A binder at this site has to cover mixed chemistry: a helical surface where aromatic and small hydrophobic side chains lie among polar amides, next to a loop bearing leucine, arginine and histidine. The target is a RelE/ParE family toxin of a type II toxin-antitoxin system from a Chloroflexia bacterium, possibly just one domain of it. The binder is a 112-residue nanobody. All structures and outcomes here come from computation, and no affinity has been measured.

Target sequence: MQSNIRLIITPDAETDIRDILRYTQEQWGRPQRNAYFAVLKQAARRIQSFPEIGRERESGVREYALRHHVVLYRFEGDTVSILRVMHPRRLRD

Starting nanobody: EVQLVESGGGLVQAGGSLRLSCVASGITIRNDMMAWYRQPPGNERDWVATIADGVTVYADSVKGRFTVSRDNAKNTLYLQMNSLEPEDTATYYCWDADSQIWGQGTLVTVSS

This is the structural model for those sequences.
Amino acid sequence: MQSNIRLIITPDAETDIRDILRYTQEQWGRPQRNAYFAVLKQAARRIQSFPEIGRERESGVREYALRHHVVLYRFEGDTVSILRVMHPRRLRD
Amino acid sequence: EVQLVESGGGLVQAGGSLRLSCVASGITIRNDMMAWYRQPPGNERDWVATIADGVTVYADSVKGRFTVSRDNAKNTLYLQMNSLEPEDTATYYCWDADSQIWGQGTLVTVSS
């Protein structure tokens, strides 16, 4: 029986996404901004469906890698919380 | 040398199908954000479709008729065009956003 995994986008992650989409639109136009938003939504849904898909960074915190960003998330109980969406170099710092 | 080369264009009757190819050389397009654009005669270049990380999105005018796919083993992006209409007549261009490289284009002519 499929459990109900709750997906939460934190305020920090919402801000990250907004900034990424603004940059994408400025550099590559609205069609690419819309396509990349779809990529981020699909990533969130994949994490929701398979919460352990990402590489564990520390207890309970995981990383899901995309071409240009890393989705940092937490999976606890029945909830996936998207914490940040960051460029890989920024995550290393 | 880095380039994108489109092929597969031609003359086709309305209702027909064509498959366009965009072969990359000098770069690997795996997981790149890539797009198809088209330029109708005498008009500006219009967006058709984008693929990024396995997600595809389409302009409203082509939804349900066109499909983008990518074959990483062949370093090739495809555009399958079905149920073609005269309004689809254009030069079709492949674009790789990551490298910011355009192809030279392939002409598609759809007759009534």

Numbering runs sequentially along each chain, without an antibody numbering scheme. Each variant makes substitutions in the nanobody and is compared with the running best, initially the starting design.

## Variant 1: position 57

Q: What does p.Val57Phe do in CDR2?

A: It is predicted to be strongly deleterious. The binder's Val57 rests against target Ala35, whereas the phenylalanine variant cannot be placed reliably. A rigid ring may be too bulky this close to the helix.

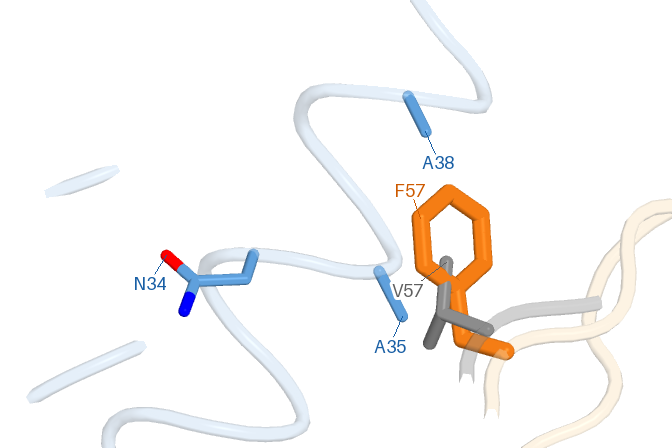
Close-up of p.Val57Phe near target Asn34, Ala35 and Ala38, with the old side chain gray, the new one orange and target residues blue. Each close-up shows one of several predicted models, with close polar atoms joined by dashes; the text counts only contacts that most of the models share.

## Variant 2: position 95

Q: How does p.Trp95Tyr fare in CDR3?

A: The swap is computed to be highly unfavorable. The binder's Trp95 lies against target Trp28 and Gln32, and with tyrosine no dependable binding mode emerges. A single ring probably cannot replace the broad face of the indole.

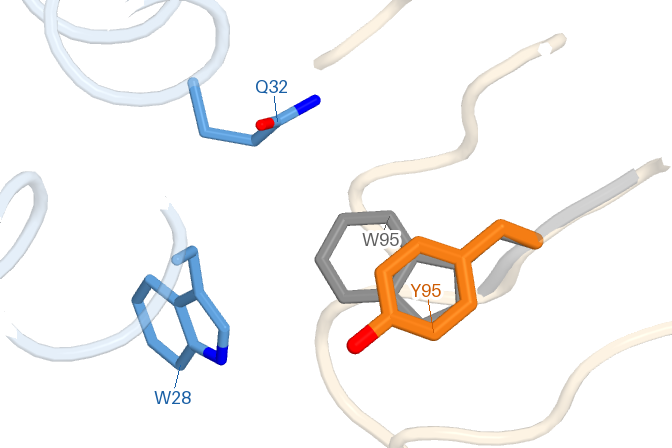
The p.Trp95Tyr variant, laid onto the earlier pose, beside target Trp28 and Gln32.

## Variant 3: CDR1 and CDR2

Q: What follows from p.Asn31Glu/p.Asp32Glu/p.Ala35Thr/p.Val55Trp?

A: The set is predicted to be strongly deleterious, leaving the pose uncertain. Beforehand, the binder's Asp32 forms a salt bridge with target Arg67, while its Asn31 and Ala35 graze target Arg67 and Gln32, respectively. Its Val55 nestles against target Ala38, Val39 and Gln42. Tryptophan could crowd that patch, but no substitution is isolated.

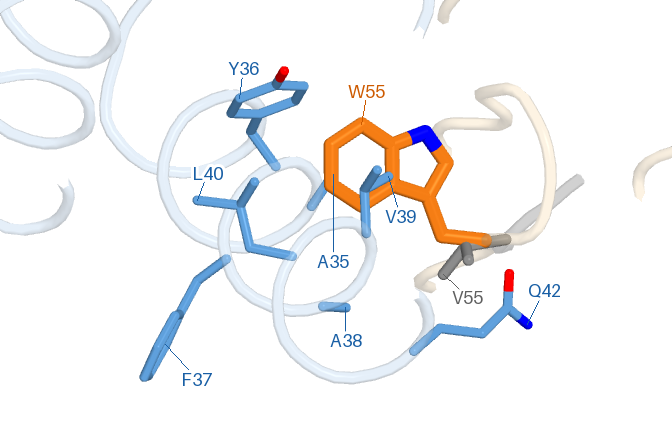
The p.Val55Trp substitution, laid onto the earlier pose, near target Ala38, Val39 and Gln42.

## Variant 4: all three CDRs

Q: What is the effect of p.Asp32Asn/p.Val55Asp/p.Ala97Leu/p.Gln100Glu?

A: It is computed to be very unfavorable, and no convincing complex is found. The binder loses the charge that pairs with target Arg67 and gains one facing target Ala38 and Val39. Its Ala97, which contacts target Trp28, grows larger, and its Gln100, which skims that ring, turns acidic. Any of these could contribute.

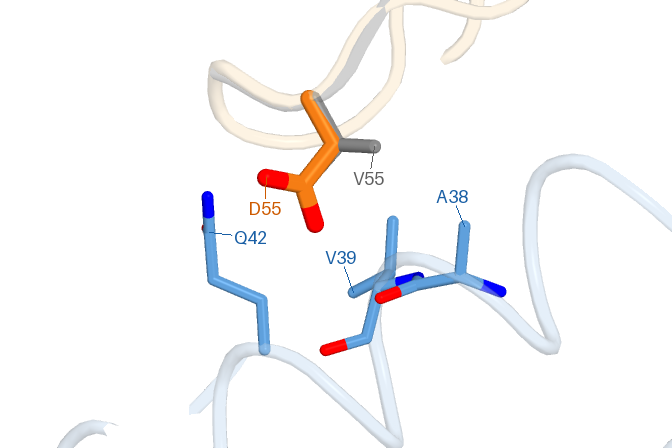
The p.Val55Asp substitution, laid onto the earlier pose, near target Ala38, Val39 and Gln42.

## Variant 5: position 97

Q: How does p.Ala97Ser affect CDR3?

A: This small change is predicted to be strongly deleterious. The methyl group of the binder's Ala97 sits against target Trp28, and serine leaves the docking in doubt. Its hydroxyl may give up water there without finding a hydrogen-bond partner.

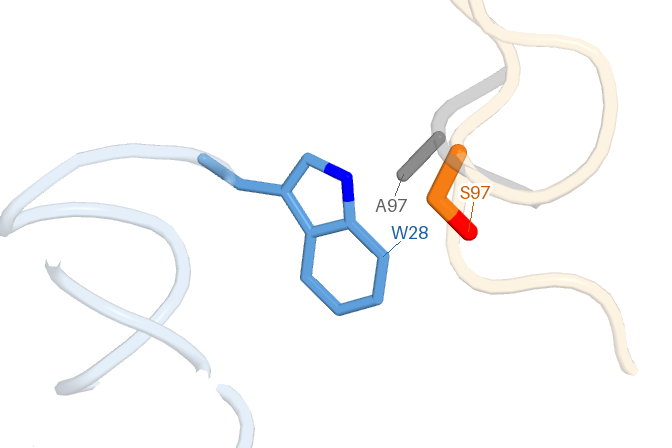
Close-up of p.Ala97Ser beside target Trp28.

## Variant 6: position 57

Q: What does p.Val57Ile do in CDR2?

A: It is predicted to be beneficial and becomes the running best. The binder's Ile57 keeps valine's contact with target Ala35 and also reaches target Asn34. One extra carbon seems to improve the fit while retaining the branched shape and avoiding phenylalanine's bulk.

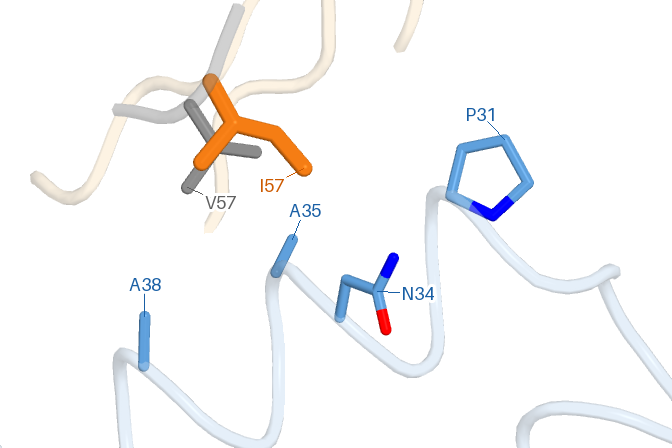
Close-up of p.Val57Ile with target Pro31, Asn34, Ala35 and Ala38.

## Variant 7: position 52

Q: How does p.Ala52Ser fare in CDR2?

A: The result is computed to be unfavorable. The binder's Ala52 brushes target Val39. Serine brushes target Tyr36 too, and the binder's Asp98 gains packing against target His68. These contacts do not explain the decline, though a hydroxyl may be poorly suited to such hydrophobic surroundings.

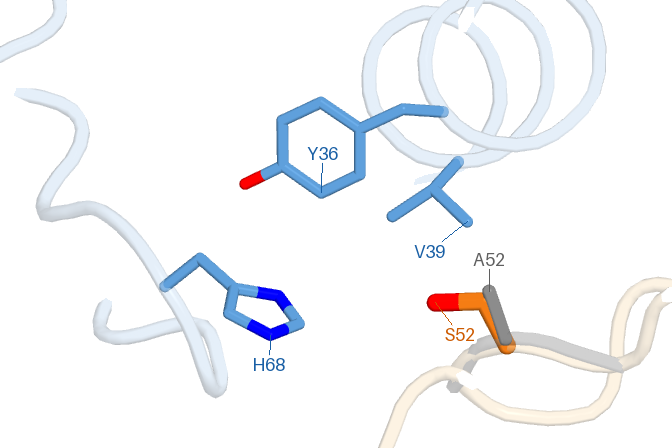
Close-up of p.Ala52Ser with target Tyr36, Val39 and His68.

## Variant 8: CDR1 and CDR2

Q: What follows from p.Ala35Pro/p.Thr50Ile/p.Asp53Tyr/p.Ile57Tyr?

A: Together they are predicted to be strongly deleterious, with no trustworthy pose. The binder's Thr50 hydrogen-bonds to target Gln32, which an isoleucine side chain cannot do. Large rings replace binder residues touching target Val39, Asn34 and Ala35, and proline may distort the binder's backbone. The individual effects cannot be separated.

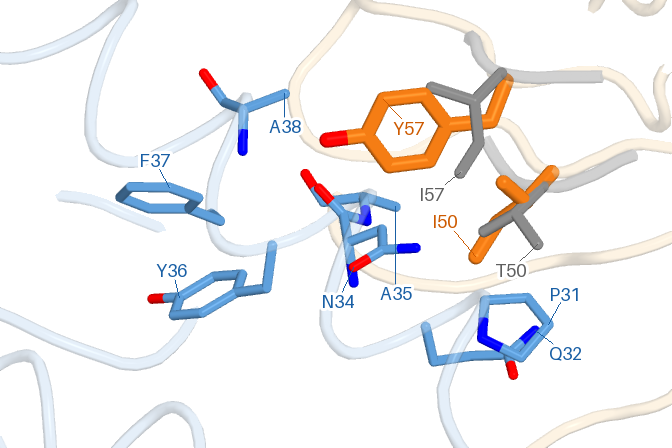
The p.Ile57Tyr and p.Thr50Ile substitutions, laid onto the earlier pose, near target Gln32, Asn34 and Ala35.

## Variant 9: all three CDRs

Q: What is the effect of p.Asn31Asp/p.Asp53Gln/p.Val55Met/p.Trp95Asn?

A: The combination is computed to be highly unfavorable, and its placement is unresolved. It alters binder residues lying near target Arg67 and against target Ala38 and Val39, and removes the indole that covers target Trp28 and Gln32. That last loss is a plausible cause, given variant 2, but is not tested separately here.

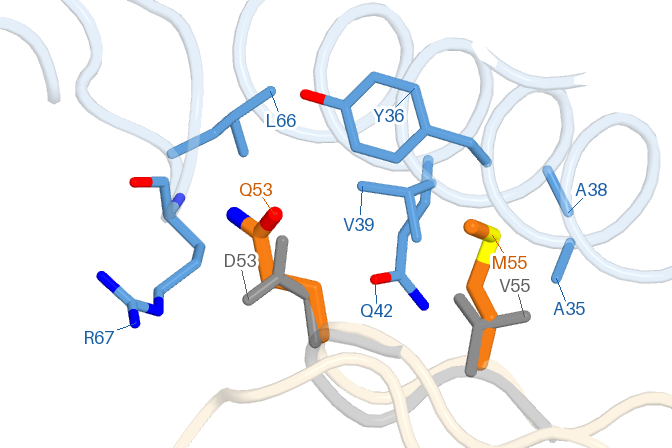
The p.Val55Met and p.Asp53Gln substitutions, laid onto the earlier pose, near target Ala38, Val39 and Arg67.

## Variant 10: position 55

Q: What does p.Val55Lys do in CDR2?

A: Lysine is predicted to be strongly deleterious. The binder's Val55 fits against target Ala38 and Val39, while the variant yields no credible arrangement. This nonpolar patch appears to prefer a compact hydrophobic partner, consistent with the earlier sets containing tryptophan, aspartate or methionine here.

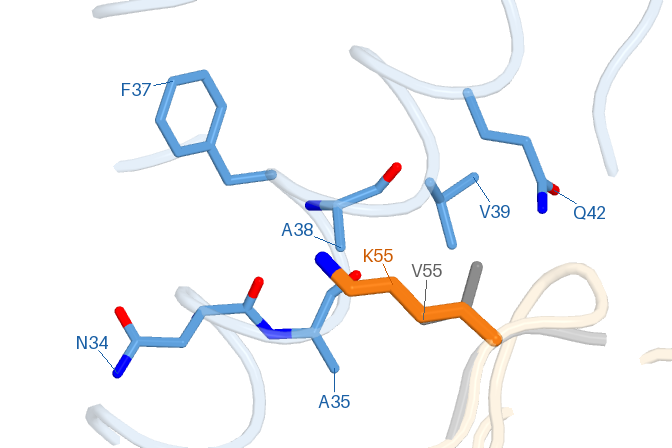
The p.Val55Lys variant, laid onto the earlier pose, near target Ala35, Ala38, Val39 and Gln42.

## Variant 11: CDR1 and CDR2

Q: What follows from p.Thr28Arg/p.Asp32Glu/p.Met33His/p.Asp53Glu?

A: The set is computed to be favorable, and all four substitutions carry forward. The binder's Thr28 has no steady contact, but Arg28 makes a backbone hydrogen bond to target Arg67, as its Arg30 now does. Its Glu32 trades aspartate's salt bridge for packing against target Arg67 and a hydrogen bond to target His68.

The binder's His33 gives up methionine's contact with target Trp28, stays against target Gln32 and Tyr36, and adds a hydrogen bond to that glutamine. Its Glu53 keeps the contact with target Val39, reaches target Leu66 and hydrogen-bonds to the backbone of target Arg67.

Elsewhere, the binder's Thr50 gains packing against target Gln32, while its Asp98 loses its polar bonds to target Arg67 and His68 and simply leans on the histidine. Closer engagement of the target loop may explain the gain, but no single substitution can claim it.

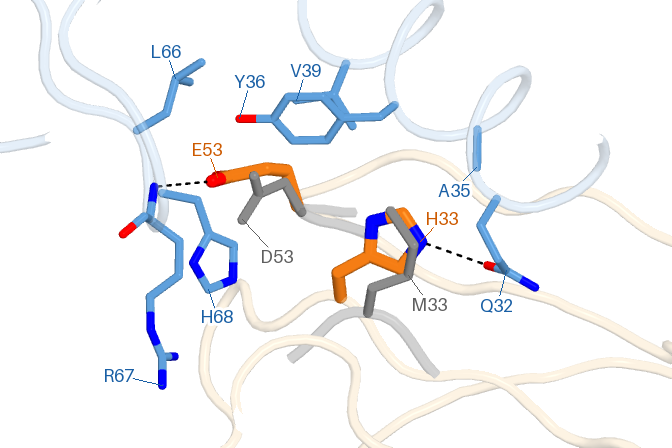
Close-up of p.Met33His and p.Asp53Glu with target Gln32, Tyr36, Val39, Leu66 and Arg67.

## Variant 12: position 53

Q: How does p.Glu53Pro fare in CDR2?

A: Proline is predicted to be deleterious. It only grazes target Val39 and Gln42, losing glutamate's contact with target Leu66 and its bond to the target Arg67 backbone. The binder's His33 and Val55 gain contact with target Ala35, and its Gly54 makes a backbone hydrogen bond to target Gln42, but these apparently compensate only in part.

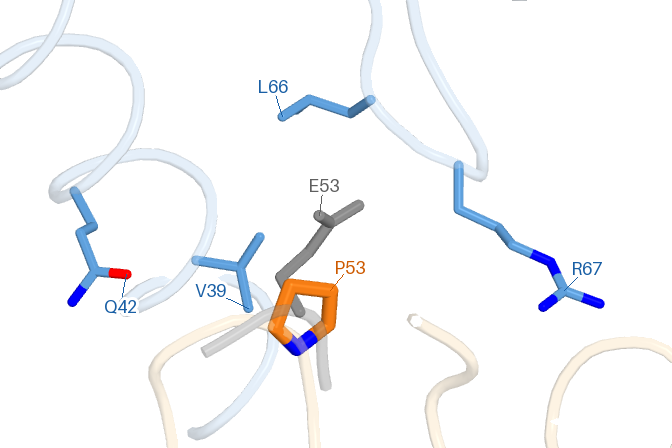
Close-up of p.Glu53Pro with target Val39, Gln42, Leu66 and Arg67.

## Variant 13: position 95

Q: What does p.Trp95Ser do in CDR3?

A: It is computed to be highly unfavorable, and the binder can no longer be positioned with confidence. Serine offers almost none of the surface that the binder's Trp95 presents to target Trp28 and Gln32, so it probably leaves a gap.

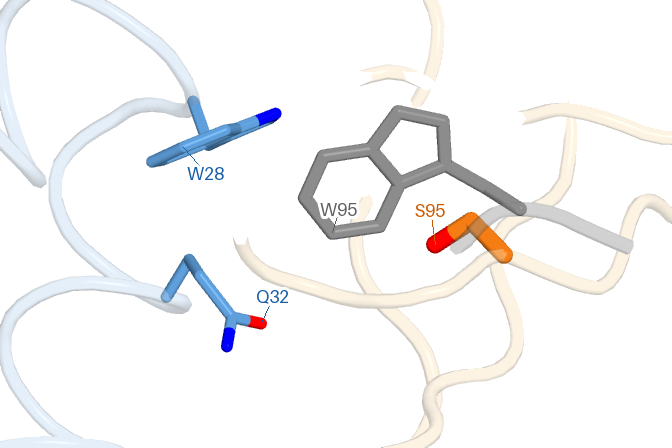
Close-up of p.Trp95Ser with target Trp28 and Gln32.

## Variant 14: position 95

Q: How does p.Trp95Tyr fare on the present running best?

A: Once again it is predicted to be strongly deleterious, with an unreliable pose. The substitutions acquired in CDR1 and CDR2 do not rescue it. Packing against target Trp28 and Gln32 seems to need the size and shape of tryptophan, beyond aromatic character alone.

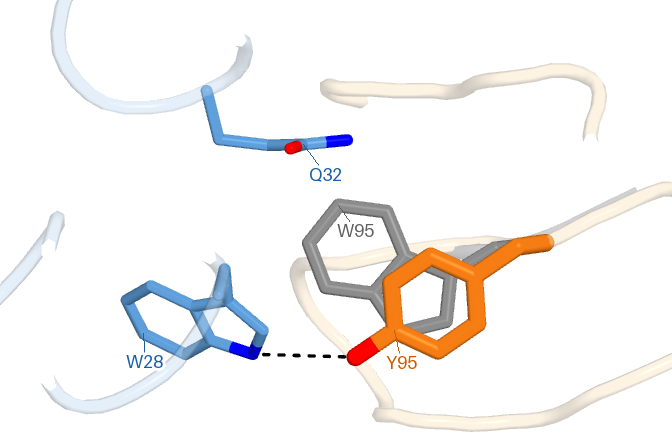
Close-up of p.Trp95Tyr with target Trp28 and Gln32.

## Variant 15: position 54

Q: What is the effect of p.Gly54Glu in CDR2?

A: Glutamate is predicted to be beneficial and joins the running best. Both the old and new binder residues make only glancing contact with target Gln42, so the contacts do not account for the improvement.

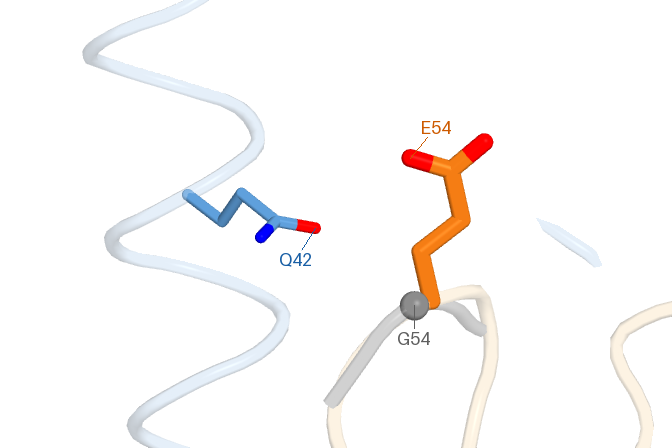
Close-up of p.Gly54Glu beside target Gln42.

## Variant 16: CDR1 and CDR2

Q: What follows from p.Arg28Ile/p.Glu32Asn/p.His33Tyr/p.Glu53Asp?

A: This set is computed to be very unfavorable, and no pose is well supported. In the running best, the binder's Arg28, Glu32 and Glu53 all engage target Arg67, with Glu32 now showing a salt bridge. Its His33 hydrogen-bonds to target Gln32. Removing charge, shortening reach and enlarging the ring could each disturb this network.

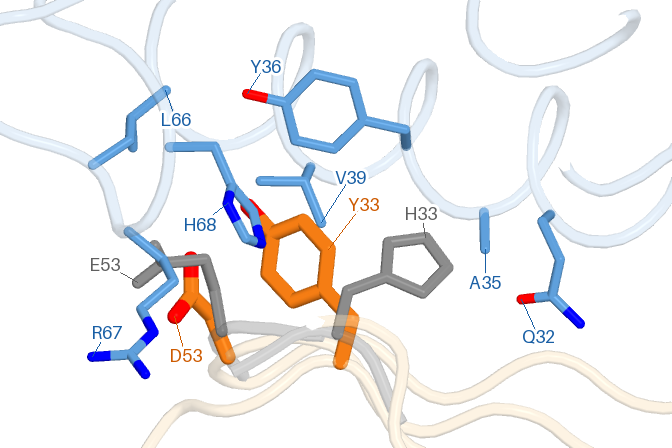
Close-up of p.His33Tyr and p.Glu53Asp with target Gln32, Tyr36, Val39, Leu66 and Arg67.

## Variant 17: position 53

Q: What does p.Glu53Asp do by itself?

A: The reversion is predicted to be strongly deleterious. The binder's Asp53 still touches target Val39 but misses target Leu66 and the Arg67 backbone. Since the charge is unchanged, reach is the likely issue: aspartate is one methylene shorter. This substitution alone could account for the outcome of variant 16.

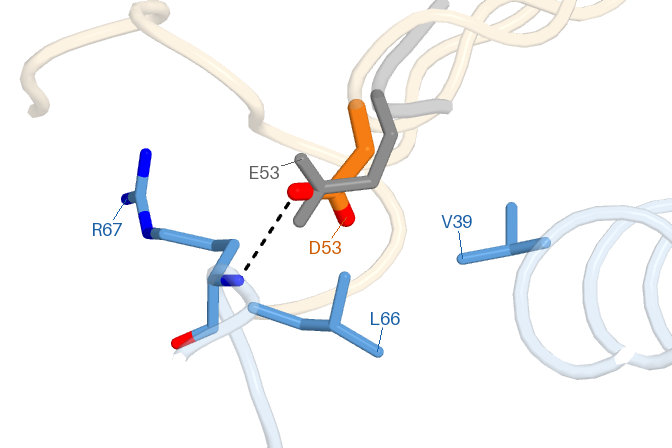
Close-up of p.Glu53Asp with target Val39, Leu66 and Arg67.

## Variant 18: position 27

Q: How does p.Ile27Leu fare in CDR1?

A: It is predicted to be neutral and is not carried forward. Either binder side chain just skims target Arg67, so the position of the branch probably matters little at this edge of the interface.

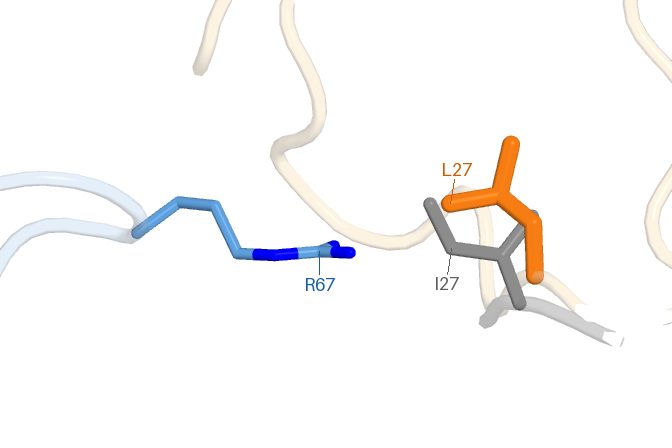
Close-up of p.Ile27Leu near target Arg67.

## The resulting design

The overall best is variant 15, which carries p.Thr28Arg/p.Asp32Glu/p.Met33His/p.Asp53Glu/p.Gly54Glu/p.Val57Ile. It is computed to be far more favorable than the starting design, and its interface is predicted with confidence.

Final nanobody: EVQLVESGGGLVQAGGSLRLSCVASGIRIRNEHMAWYRQPPGNERDWVATIAEEVTIYADSVKGRFTVSRDNAKNTLYLQMNSLEPEDTATYYCWDADSQIWGQGTLVTVSS

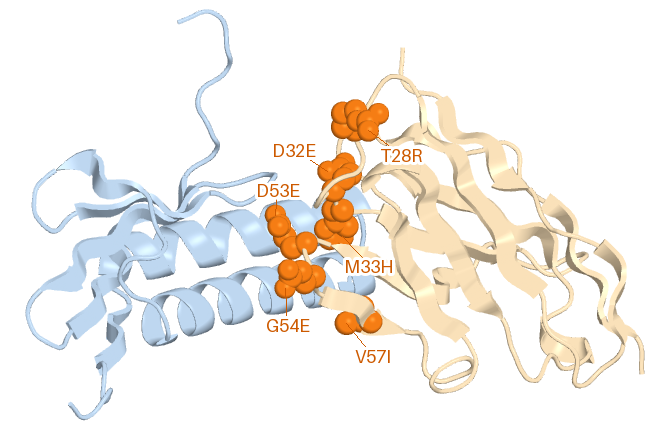
The whole final complex, with the target pale blue, the binder pale orange and side chains that differ from the start shown as orange spheres.

## What this target wants

Against the target helices, the predictions favor closely fitted nonpolar side chains: binder Trp95 and Ala97 at target Trp28, compact Val55 at target Ala38 and Val39, and Ile57 at target Ala35. Target Gln32 takes hydrogen bonds from the binder's His33, Tyr37 and Thr50. The binder's framework Trp47 covers target Pro31, although neither it nor Tyr37 is varied here.

At the target loop, the predictions favor an acid long enough to reach target Leu66 and the Arg67 backbone, supplied by binder Glu53. The binder's Glu32 and the backbone bonds at its positions 28 and 30 also hold target Arg67, though their separate worth is unknown. Glutamate at binder position 54 is favored for unclear reasons.

In the binder, the predictions argue against a smaller residue at 95, serine at 52 or 97, lysine at 55, an aromatic ring at 57, and aspartate or proline in place of Glu53.